Changing a minibinder against a dinitrogenase iron-molybdenum cofactor biosynthesis domain-containing protein

Target sequence: MKVAVTSMGNSLDSQVSFVFGRCPYFIIADMENGDIKGDSSVENPAINERGGAGIKAAQFIANQEVEVLISGAVGPNAFDILKQVGIKAYMPKPGTVEENLKLLNDGQLEEIATPATGGPGAGGRGMGRGGMGRR

Starting minibinder: SPEEELEEELWERFKGAPLNRVLKAHYQAISDLDFTLAGIILRVLRRMHRQDPGNEDMKAHVKTAGKVLVYHRRRDEERRRREGQ

Backbone model:
Amino acid sequence: MKVAVTSMGNSLDSQVSFVFGRCPYFIIADMENGDIKGDSSVENPAINERGGAGIKAAQFIANQEVEVLISGAVGPNAFDILKQVGIKAYMPKPGTVEENLKLLNDGQLEEIATPATGGPGAGGRGMGRGGMGRR
Amino acid sequence: SPEEELEEELWERFKGAPLNRVLKAHYQAISDLDFTLAGIILRVLRRMHRQDPGNEDMKAHVKTAGKVLVYHRRRDEERRRREGQ
Repeated sequence: MKVAVTSMGNSLDSQVSFVFGRCPYFIIADMENGDIKGDSSVENPAINERGGAGIKAAQFIANQEVEVLISGAVGPNAFDILKQVGIKAYMPKPGTVEENLKLLNDGQLEEIATPATGGPGAGGRGMGRGGMGRR
Repeated sequence: SPEEELEEELWERFKGAPLNRVLKAHYQAISDLDFTLAGIILRVLRRMHRQDPGNEDMKAHVKTAGKVLVYHRRRDEERRRREGQ
């Protein structure tokens, strides 16, 4: 089973990232029978996008042929991309990448079944947040 | 104030919601570089924890939510400073 994890660093002992579109790294791990058989890291190509970071990150992940994503919040457009390619996403717990891979294997992570809404301006008719941006 | 009004609106929306729904909103606001909204949602998360103070899982998530906001705000400030030169 090939799993991608959003990460603050480039190794299994790095902290997971709770931000999907702008996480610094993805860790790609091969899981078999509850064991981590191999891993690699990739810098997130979307990290410096001015807009659409989530979409670009989702397209990148879709091209990695992973079956599962451990990731923080995923917006509606990014979620649709992941769903179209059959990637299941799970919310991480505070801790390392390796700890979260073990939690996934043990069935202890909650599946992200719906996209993040982001509050009043998120995902609407494309208008963004009119009066809310005063500070 | 508009921020206080939004905070109360978000409180009413989130006060019975699963923790992961509120966390998703917080982290999505950070991903959108909306640090004002993320700050308001963080206050909602802290209020949720104050009403459930024995919840160690929530305590850990709220602490992490604060650290992630600080990290990404600083990174964005550094990026804008470099691009402004």

Every structure and binding outcome here comes from computation, not from experiment.

1. The starting design is the first parent sequence, the best so far against which a variant is compared. Its Pro2, in helix 1, has no lasting target contact. Could P2H weaken the interaction? Prediction: unlikely; it should stay similar. His2 also makes no lasting contact, which probably explains the indifference. The change is not kept.

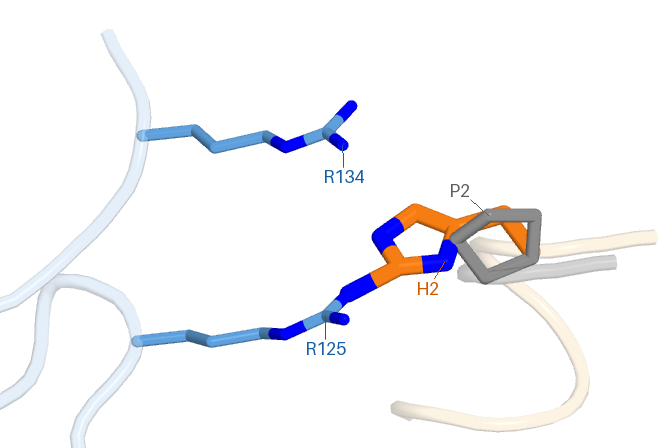
P2H near target Arg125 and Arg134, with the old binder overlaid on the new pose; in close-ups the old side chain is gray, the new one orange and target residues blue. In every panel, a dashed line is a polar contact in that particular model; a bond that most other predictions lack is treated as absent in the text.

2. Binder Glu83, in helix 4, only grazes target Arg50. Good or bad for binding: E83V? Prediction: neither. Val83 gives up both the charge and the contact, suggesting that this peripheral pairing contributes little. The parent sequence stays.

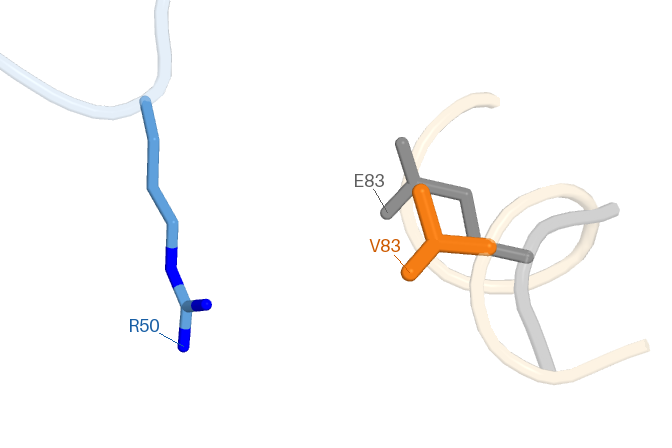
E83V with target Arg50.

3. Binder Thr64, in helix 4, rests against target Phe18. Does T64F hurt or help binding? Prediction: it hurts. The variant cannot be placed reliably on the target, so its contacts are unknown. Aromatic rings often pair well, but a space that suits threonine may be too tight for phenylalanine. Thr64 is retained.

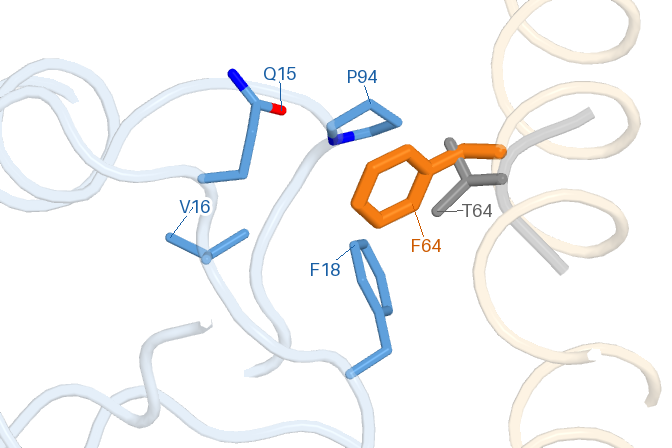
T64F with target Gln15, Val16, Phe18 and Pro94.

4. Binder Glu3 has no regular partner. Gln28, in helix 2, hydrogen-bonds to the backbone of target Gly75 and lies against Ala116, while Arg75, in helix 4, leans on target Ile47. Could E3D+Q28H+R75E weaken the interaction? Prediction: unlikely; it should stay similar. The binder shifts, and Asp3 brushes target Arg125. His28 keeps Ala116 but loses the hydrogen bond, and Glu75 leaves Ile47. Those lost contacts may be dispensable, or the changes may offset one another. None is kept.

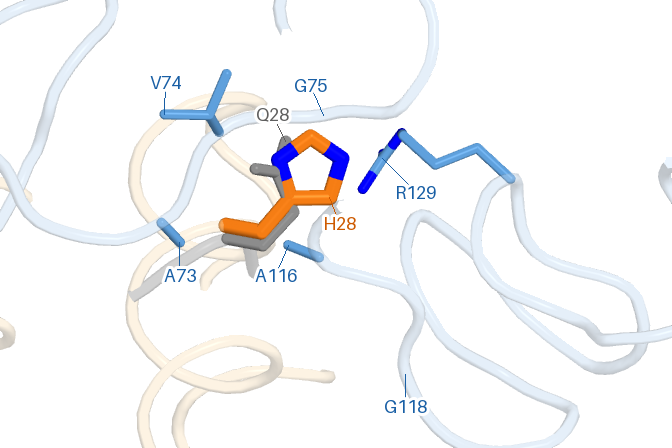
Q28H with target Ala73, Val74, Gly75 and Ala116.

5. Binder Tyr27, in helix 2, nestles against target Phe18, Val19 and Met91. Pro2 is free, and Ile41, in helix 3, skims target Gly118. Good or bad for binding: P2A+Y27G+I41E? Prediction: bad. No dependable binding arrangement emerges. Glycine removes a ring from a hydrophobic patch and tends to loosen helices, making Y27G a plausible cause, though it is not isolated. The variant is dropped.

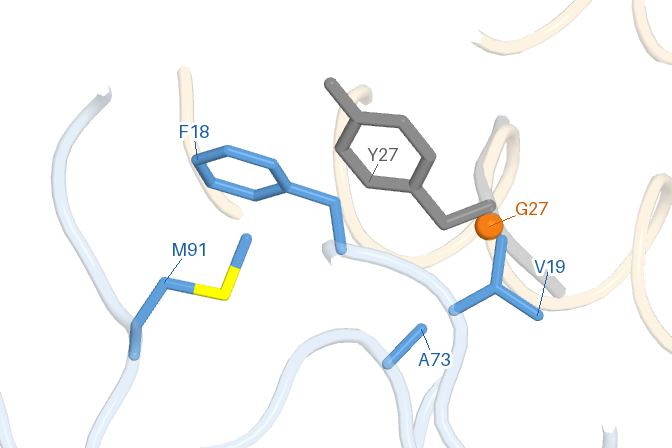
Y27G overlaid on the earlier pose, with target Phe18, Val19, Ala73 and Met91.

6. Binder Gln28 meets target Gly75 and Ala116, the backbone of binder Ser31 hydrogen-bonds to target Arg22, and binder His61, in helix 4, sits against target Pro94. Does Q28S+S31V+H61M hurt or help? Prediction: it hurts, and the placement becomes uncertain. Serine may be too short to replace glutamine, and valine is a poor helix former, but with several interface positions altered the blame cannot be assigned. The parent sequence stands.

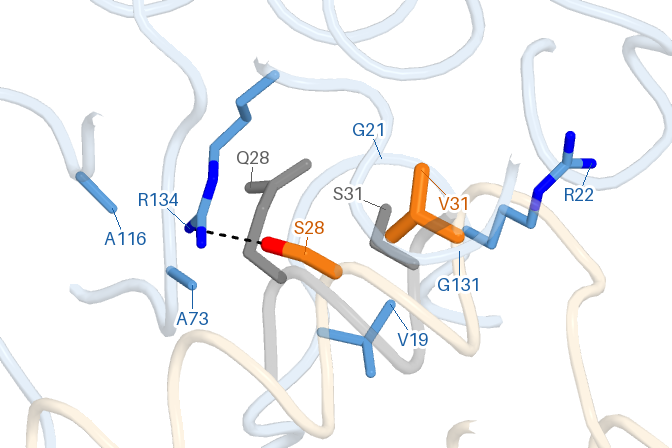
Q28S and S31V with target Val19, Gly21, Arg22, Ala73 and Ala116.

7. Binder Leu23, in helix 2, lightly touches target Met91; Tyr27 covers target Phe18, Val19 and Met91; and His61 meets target Pro94. Could L23Q+Y27F+H61N weaken the interaction? Prediction: yes, it likely does. The model finds no convincing fit. Phenylalanine preserves the ring, so the cost could come from the missing hydroxyl or from the polar replacements on either side of it. All are discarded.

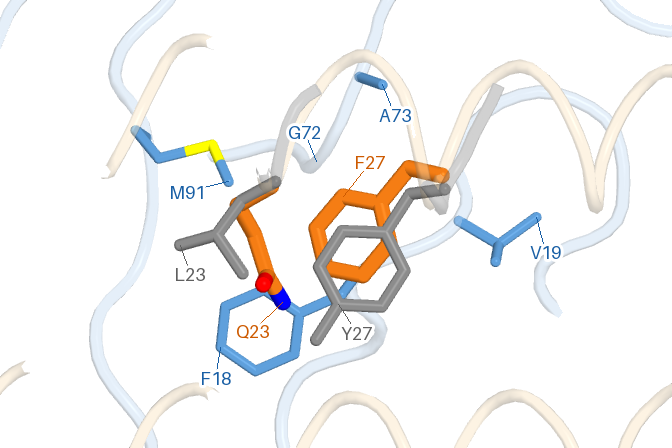
Y27F and L23Q overlaid on the earlier pose, with target Phe18, Val19, Ala73 and Met91.

8. Binder Leu10, in helix 1, makes no persistent target contact. Good or bad for binding: L10W? Prediction: neither. Trp10 reaches target Gly118, while binder Ala25 loses that residue and Tyr27 loses target Val19. This glycine-rich target tail is probably flexible and offers a large ring little grip. Leu10 stays.

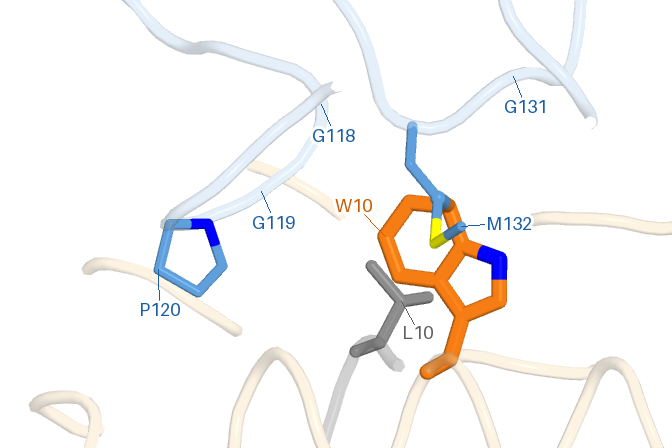
L10W with target Gly118, Gly119 and Pro120.

9. Binder Lys24, in helix 2, lies along target Ala73 and Ala116 and hydrogen-bonds to Thr114. Does K24M hurt or help? Prediction: it helps. The binder repositions, and Met24 loses the hydrogen bonds but adds target Met91 and Ile112 to the alanine contacts. A long, uncharged side chain seems to suit this largely nonpolar surface better than lysine. This variant becomes the parent sequence.

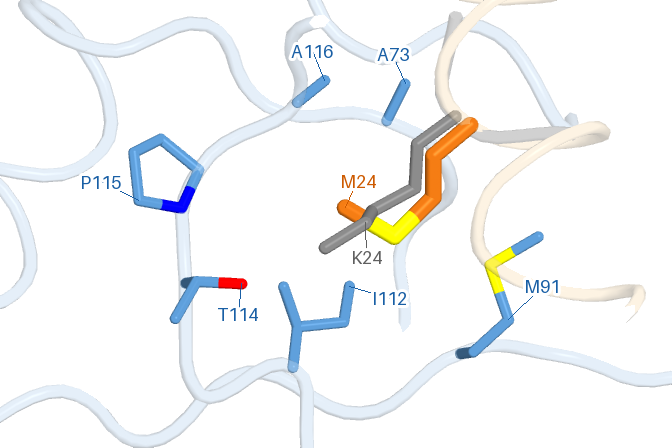
K24M with target Ala73, Met91, Ile112, Thr114 and Ala116.

10. Binder Ser31, at the end of helix 2, engages target Arg22 through its own backbone. Could S31E weaken the interaction? Prediction: unlikely; it should strengthen it greatly. Glu31 keeps that bond, fits against target Val19 and Gly21, and hydrogen-bonds to the backbone of Phe20, Gly21 and Gly54. Backbone NH groups carry partial positive charge, so this site probably cradles a carboxylate well. Binder Leu37 also picks up target Met127. S31E joins K24M in the parent sequence.

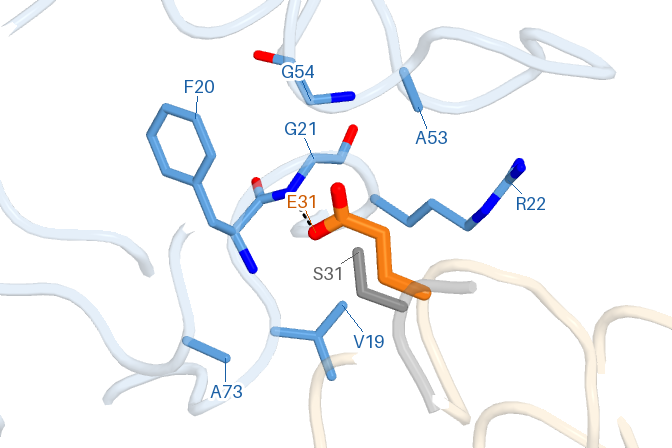
S31E with target Val19, Phe20, Gly21, Arg22 and Gly54.

11. Binder Asp57, in helix 4, only just reaches target Lys93. Good or bad for binding: D57E? Prediction: neither. The longer Glu57 forms a salt bridge with Lys93, but such pairs often gain little when water competes for both charges. Elsewhere, binder Leu6 gains target Pro120 and Leu37 loses target Met127. The change is not adopted here.

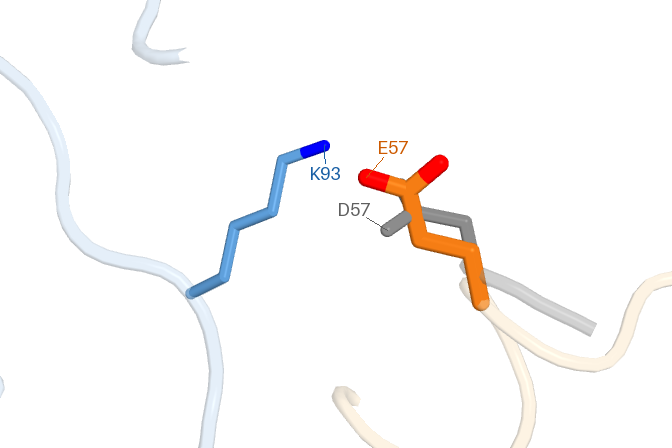
D57E with target Lys93.

12. Binder Phe14, in helix 1, rests on target Gly119 and Pro120. Glu31 bonds to the backbone of target Phe20, Gly21 and Gly54, and Asp57 grazes target Lys93. Does F14Y+E31D+D57E hurt or help? Prediction: neither. In a shifted pose, Tyr14 merely brushes target Thr117 and Glu57 bridges to Lys93. Asp31 gives up Phe20 and Gly54 but hydrogen-bonds to the backbone of Gly21 and Arg22. A shorter acid apparently serves too, at least in this combination. The parent sequence is unchanged.

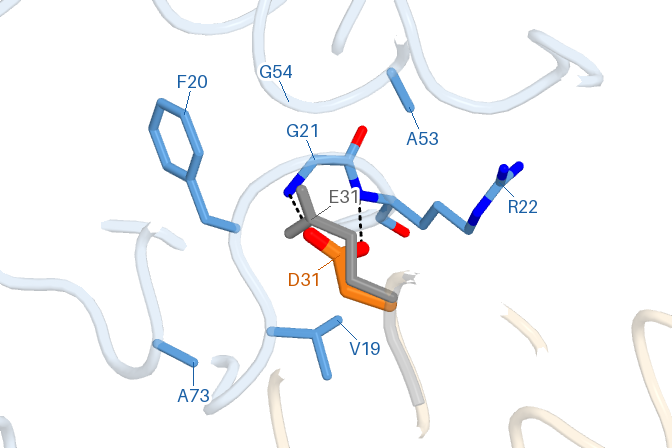
E31D with target Val19, Phe20, Gly21, Arg22 and Gly54.

13. Binder Thr36, in helix 3, has no stable target partner. Could T36I weaken the interaction? Prediction: unlikely; it should stay similar. Ile36 finds no partner either, so its extra hydrophobic surface presumably goes unused. It is not carried forward.

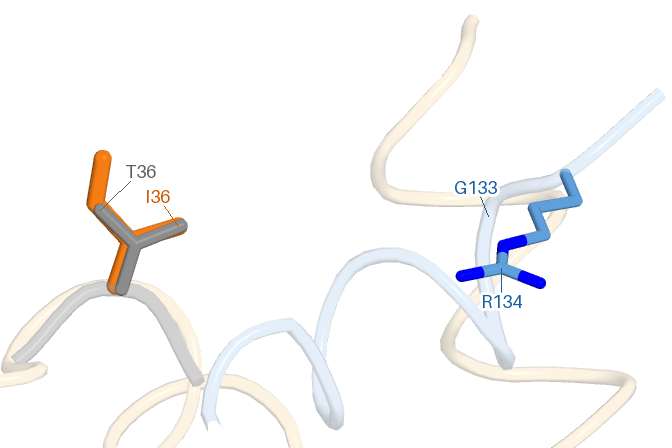
T36I with target Gly133 and Arg134.

14. Binder Met24 contacts target Ala73, Met91, Ile112 and Ala116. Arg13, in helix 1, skims target Pro120 and Gly121, and the loop residue Asp34 skims target Arg129. Good or bad for binding: R13L+M24L+D34S? Prediction: bad. Leu13 and Ser34 lose those faint contacts, Leu24 trades Ala116 for Gly72, and binder Tyr27 slips off target Val19. Branched leucine may fit less well than flexible methionine, although the other changes could share the cost. The variant is set aside.

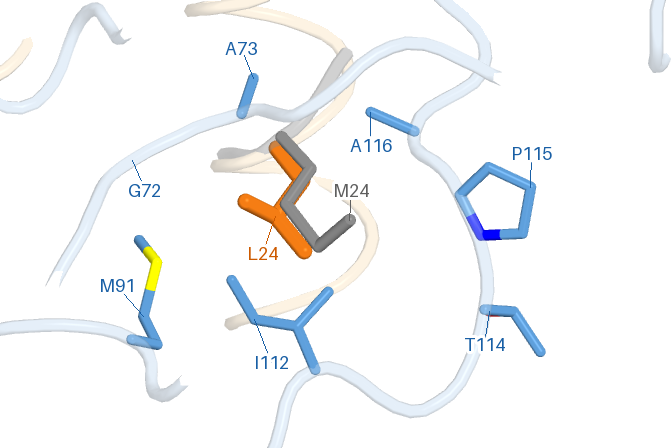
M24L with target Gly72, Ala73, Met91, Ile112 and Ala116.

15. Binder Leu10 now touches target Met127, Leu33 in the loop after helix 2 lies against target Arg22, and Tyr71 in helix 4 meets target Met8. Does L10M+L33G+Y71I hurt or help? Prediction: it hurts badly. The binder moves, Met10 goes to target Gly119, and Gly33 and Ile71 lose their partners. Binder His72 also leaves Arg22, and Glu31 loses its bond to target Gly54. Thinning the packing around Arg22 may unsettle the neighboring acid site, but no single change is proven responsible. None is retained.

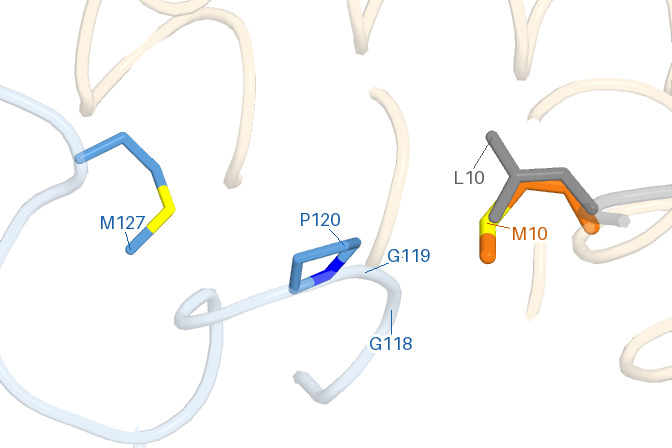
L10M with target Gly118, Gly119, Pro120 and Met127.

16. Binder Ala17, in a loop, is free of the target. Met24 spans the patch from target Ala73 to Ile112, and His72, in helix 4, sits against target Val19 and Arg22. Could A17K+M24G+H72Y weaken the interaction? Prediction: yes, it likely does. Lys17 stays free, and Tyr72 keeps both partners while adding a hydrogen bond to the Arg22 backbone. Gly24 scarcely reaches Ala73 and Ala116, and binder Ile30 loses Val19. The emptied space at position 24 is the likeliest explanation, though it is not tested alone. The parent sequence stays.

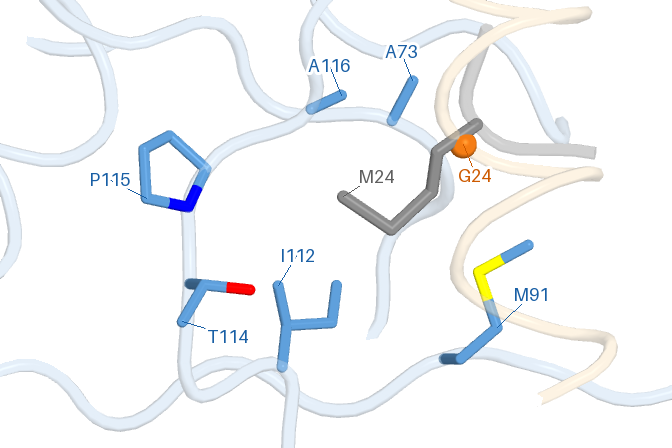
M24G with target Ala73, Met91, Ile112 and Ala116.

17. Binder Pro2 still has no lasting target contact. Good or bad for binding: P2V? Prediction: neither. Val2 just brushes target Arg129, probably too lightly to matter, much as histidine made no difference here. Pro2 remains.

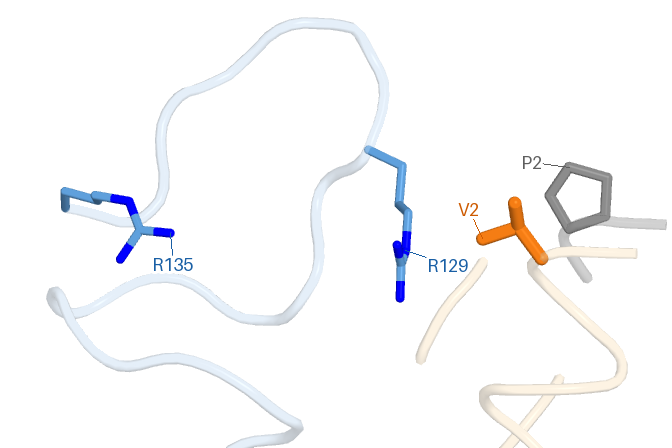
P2V with target Arg129 and Arg135.

18. Binder Glu31 fits against target Val19 and Gly21 and bonds to the backbone of Phe20, Gly21 and Gly54, while its own backbone holds Arg22. Does E31Q hurt or help? Prediction: it hurts greatly. Gln31 has nearly the same shape and keeps all these contacts except the Gly54 bond. The Asp31 variant also lacks that bond yet holds its ground, so the missing negative charge is the more likely cause. Glu31 is kept.

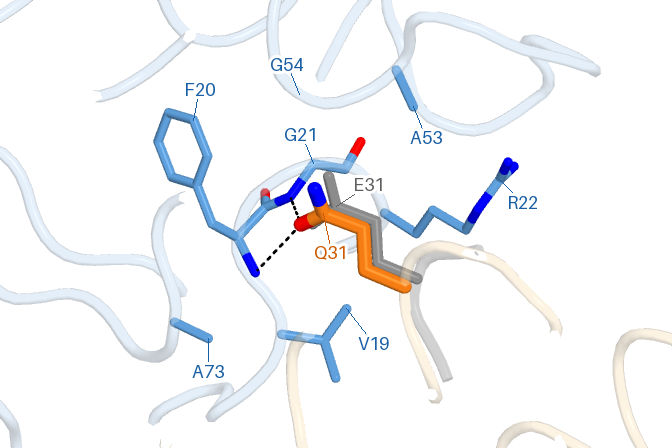
E31Q with target Val19, Phe20, Gly21, Arg22 and Gly54.

19. Binder Met24 touches target Ala73, Met91, Ile112 and Ala116, Asp57 grazes target Lys93, and Lys67, in helix 4, has no regular partner. Could M24Q+D57E+K67Q weaken the interaction? Prediction: unlikely; it should strengthen it. Gln24 keeps only Ile112 and Ala116, Glu57 forms the salt bridge with Lys93, and Gln67 remains free. The contacts do not readily explain the gain, since D57E alone is neutral. Removing the charge of Lys67 might help against an arginine-rich target, but the credit cannot be divided. This variant becomes the parent sequence.

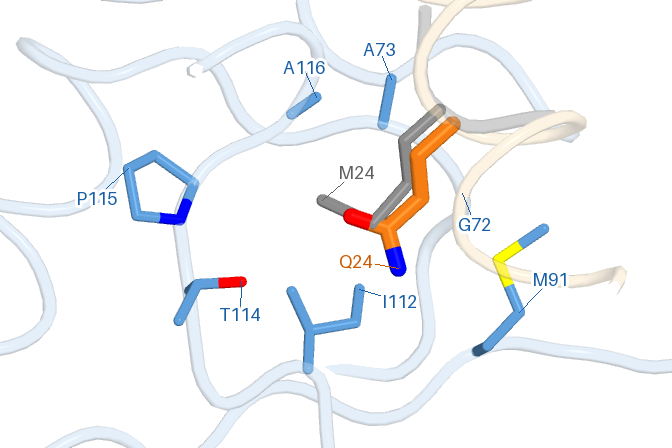
M24Q with target Ala73, Met91, Ile112 and Ala116.

The best design overall carries K24Q+S31E+D57E+K67Q. It is predicted to bind far better than the starting design, with a confidently modelled interface.

Final sequence: SPEEELEEELWERFKGAPLNRVLQAHYQAIEDLDFTLAGIILRVLRRMHRQDPGNEEMKAHVKTAGQVLVYHRRRDEERRRREGQ

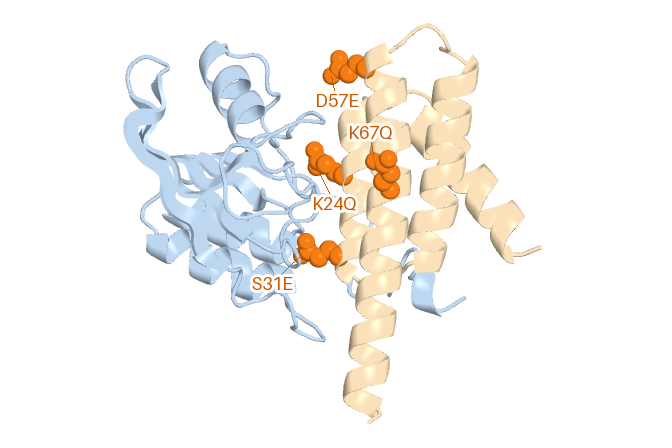
The final complex, with the target pale blue, the binder pale orange and the side chains that differ from the start as orange spheres.

What does this target want from a binder? Above all, the predictions favor an acid at binder position 31, facing the target backbone from Phe20 to Arg22 and at Gly54. Glutamate has the clearest support, aspartate is tolerated in combination, and neutral glutamine is strongly disfavored. At position 24 they favor a long, flexible, uncharged side chain that reaches both target Ile112 and Ala116. Methionine and glutamine each do so, whereas leucine and glycine appear only in variants with weaker predicted binding.

Around these positions, the predictions favor preserving the packing of binder Tyr27 on target Phe18, Val19 and Met91, Leu33 on Arg22, His61 on Pro94 and Tyr71 on Met8, although that evidence comes from combined changes. Binder Thr64, beside target Phe18, seems best kept small. The predictions discourage a bulky ring there, as well as glycine in place of interface side chains. They offer little reward for a lone salt bridge to target Lys93, for extra contact with the target's glycine-rich tail, or for the changes tried at outlying binder positions 2, 36 and 83.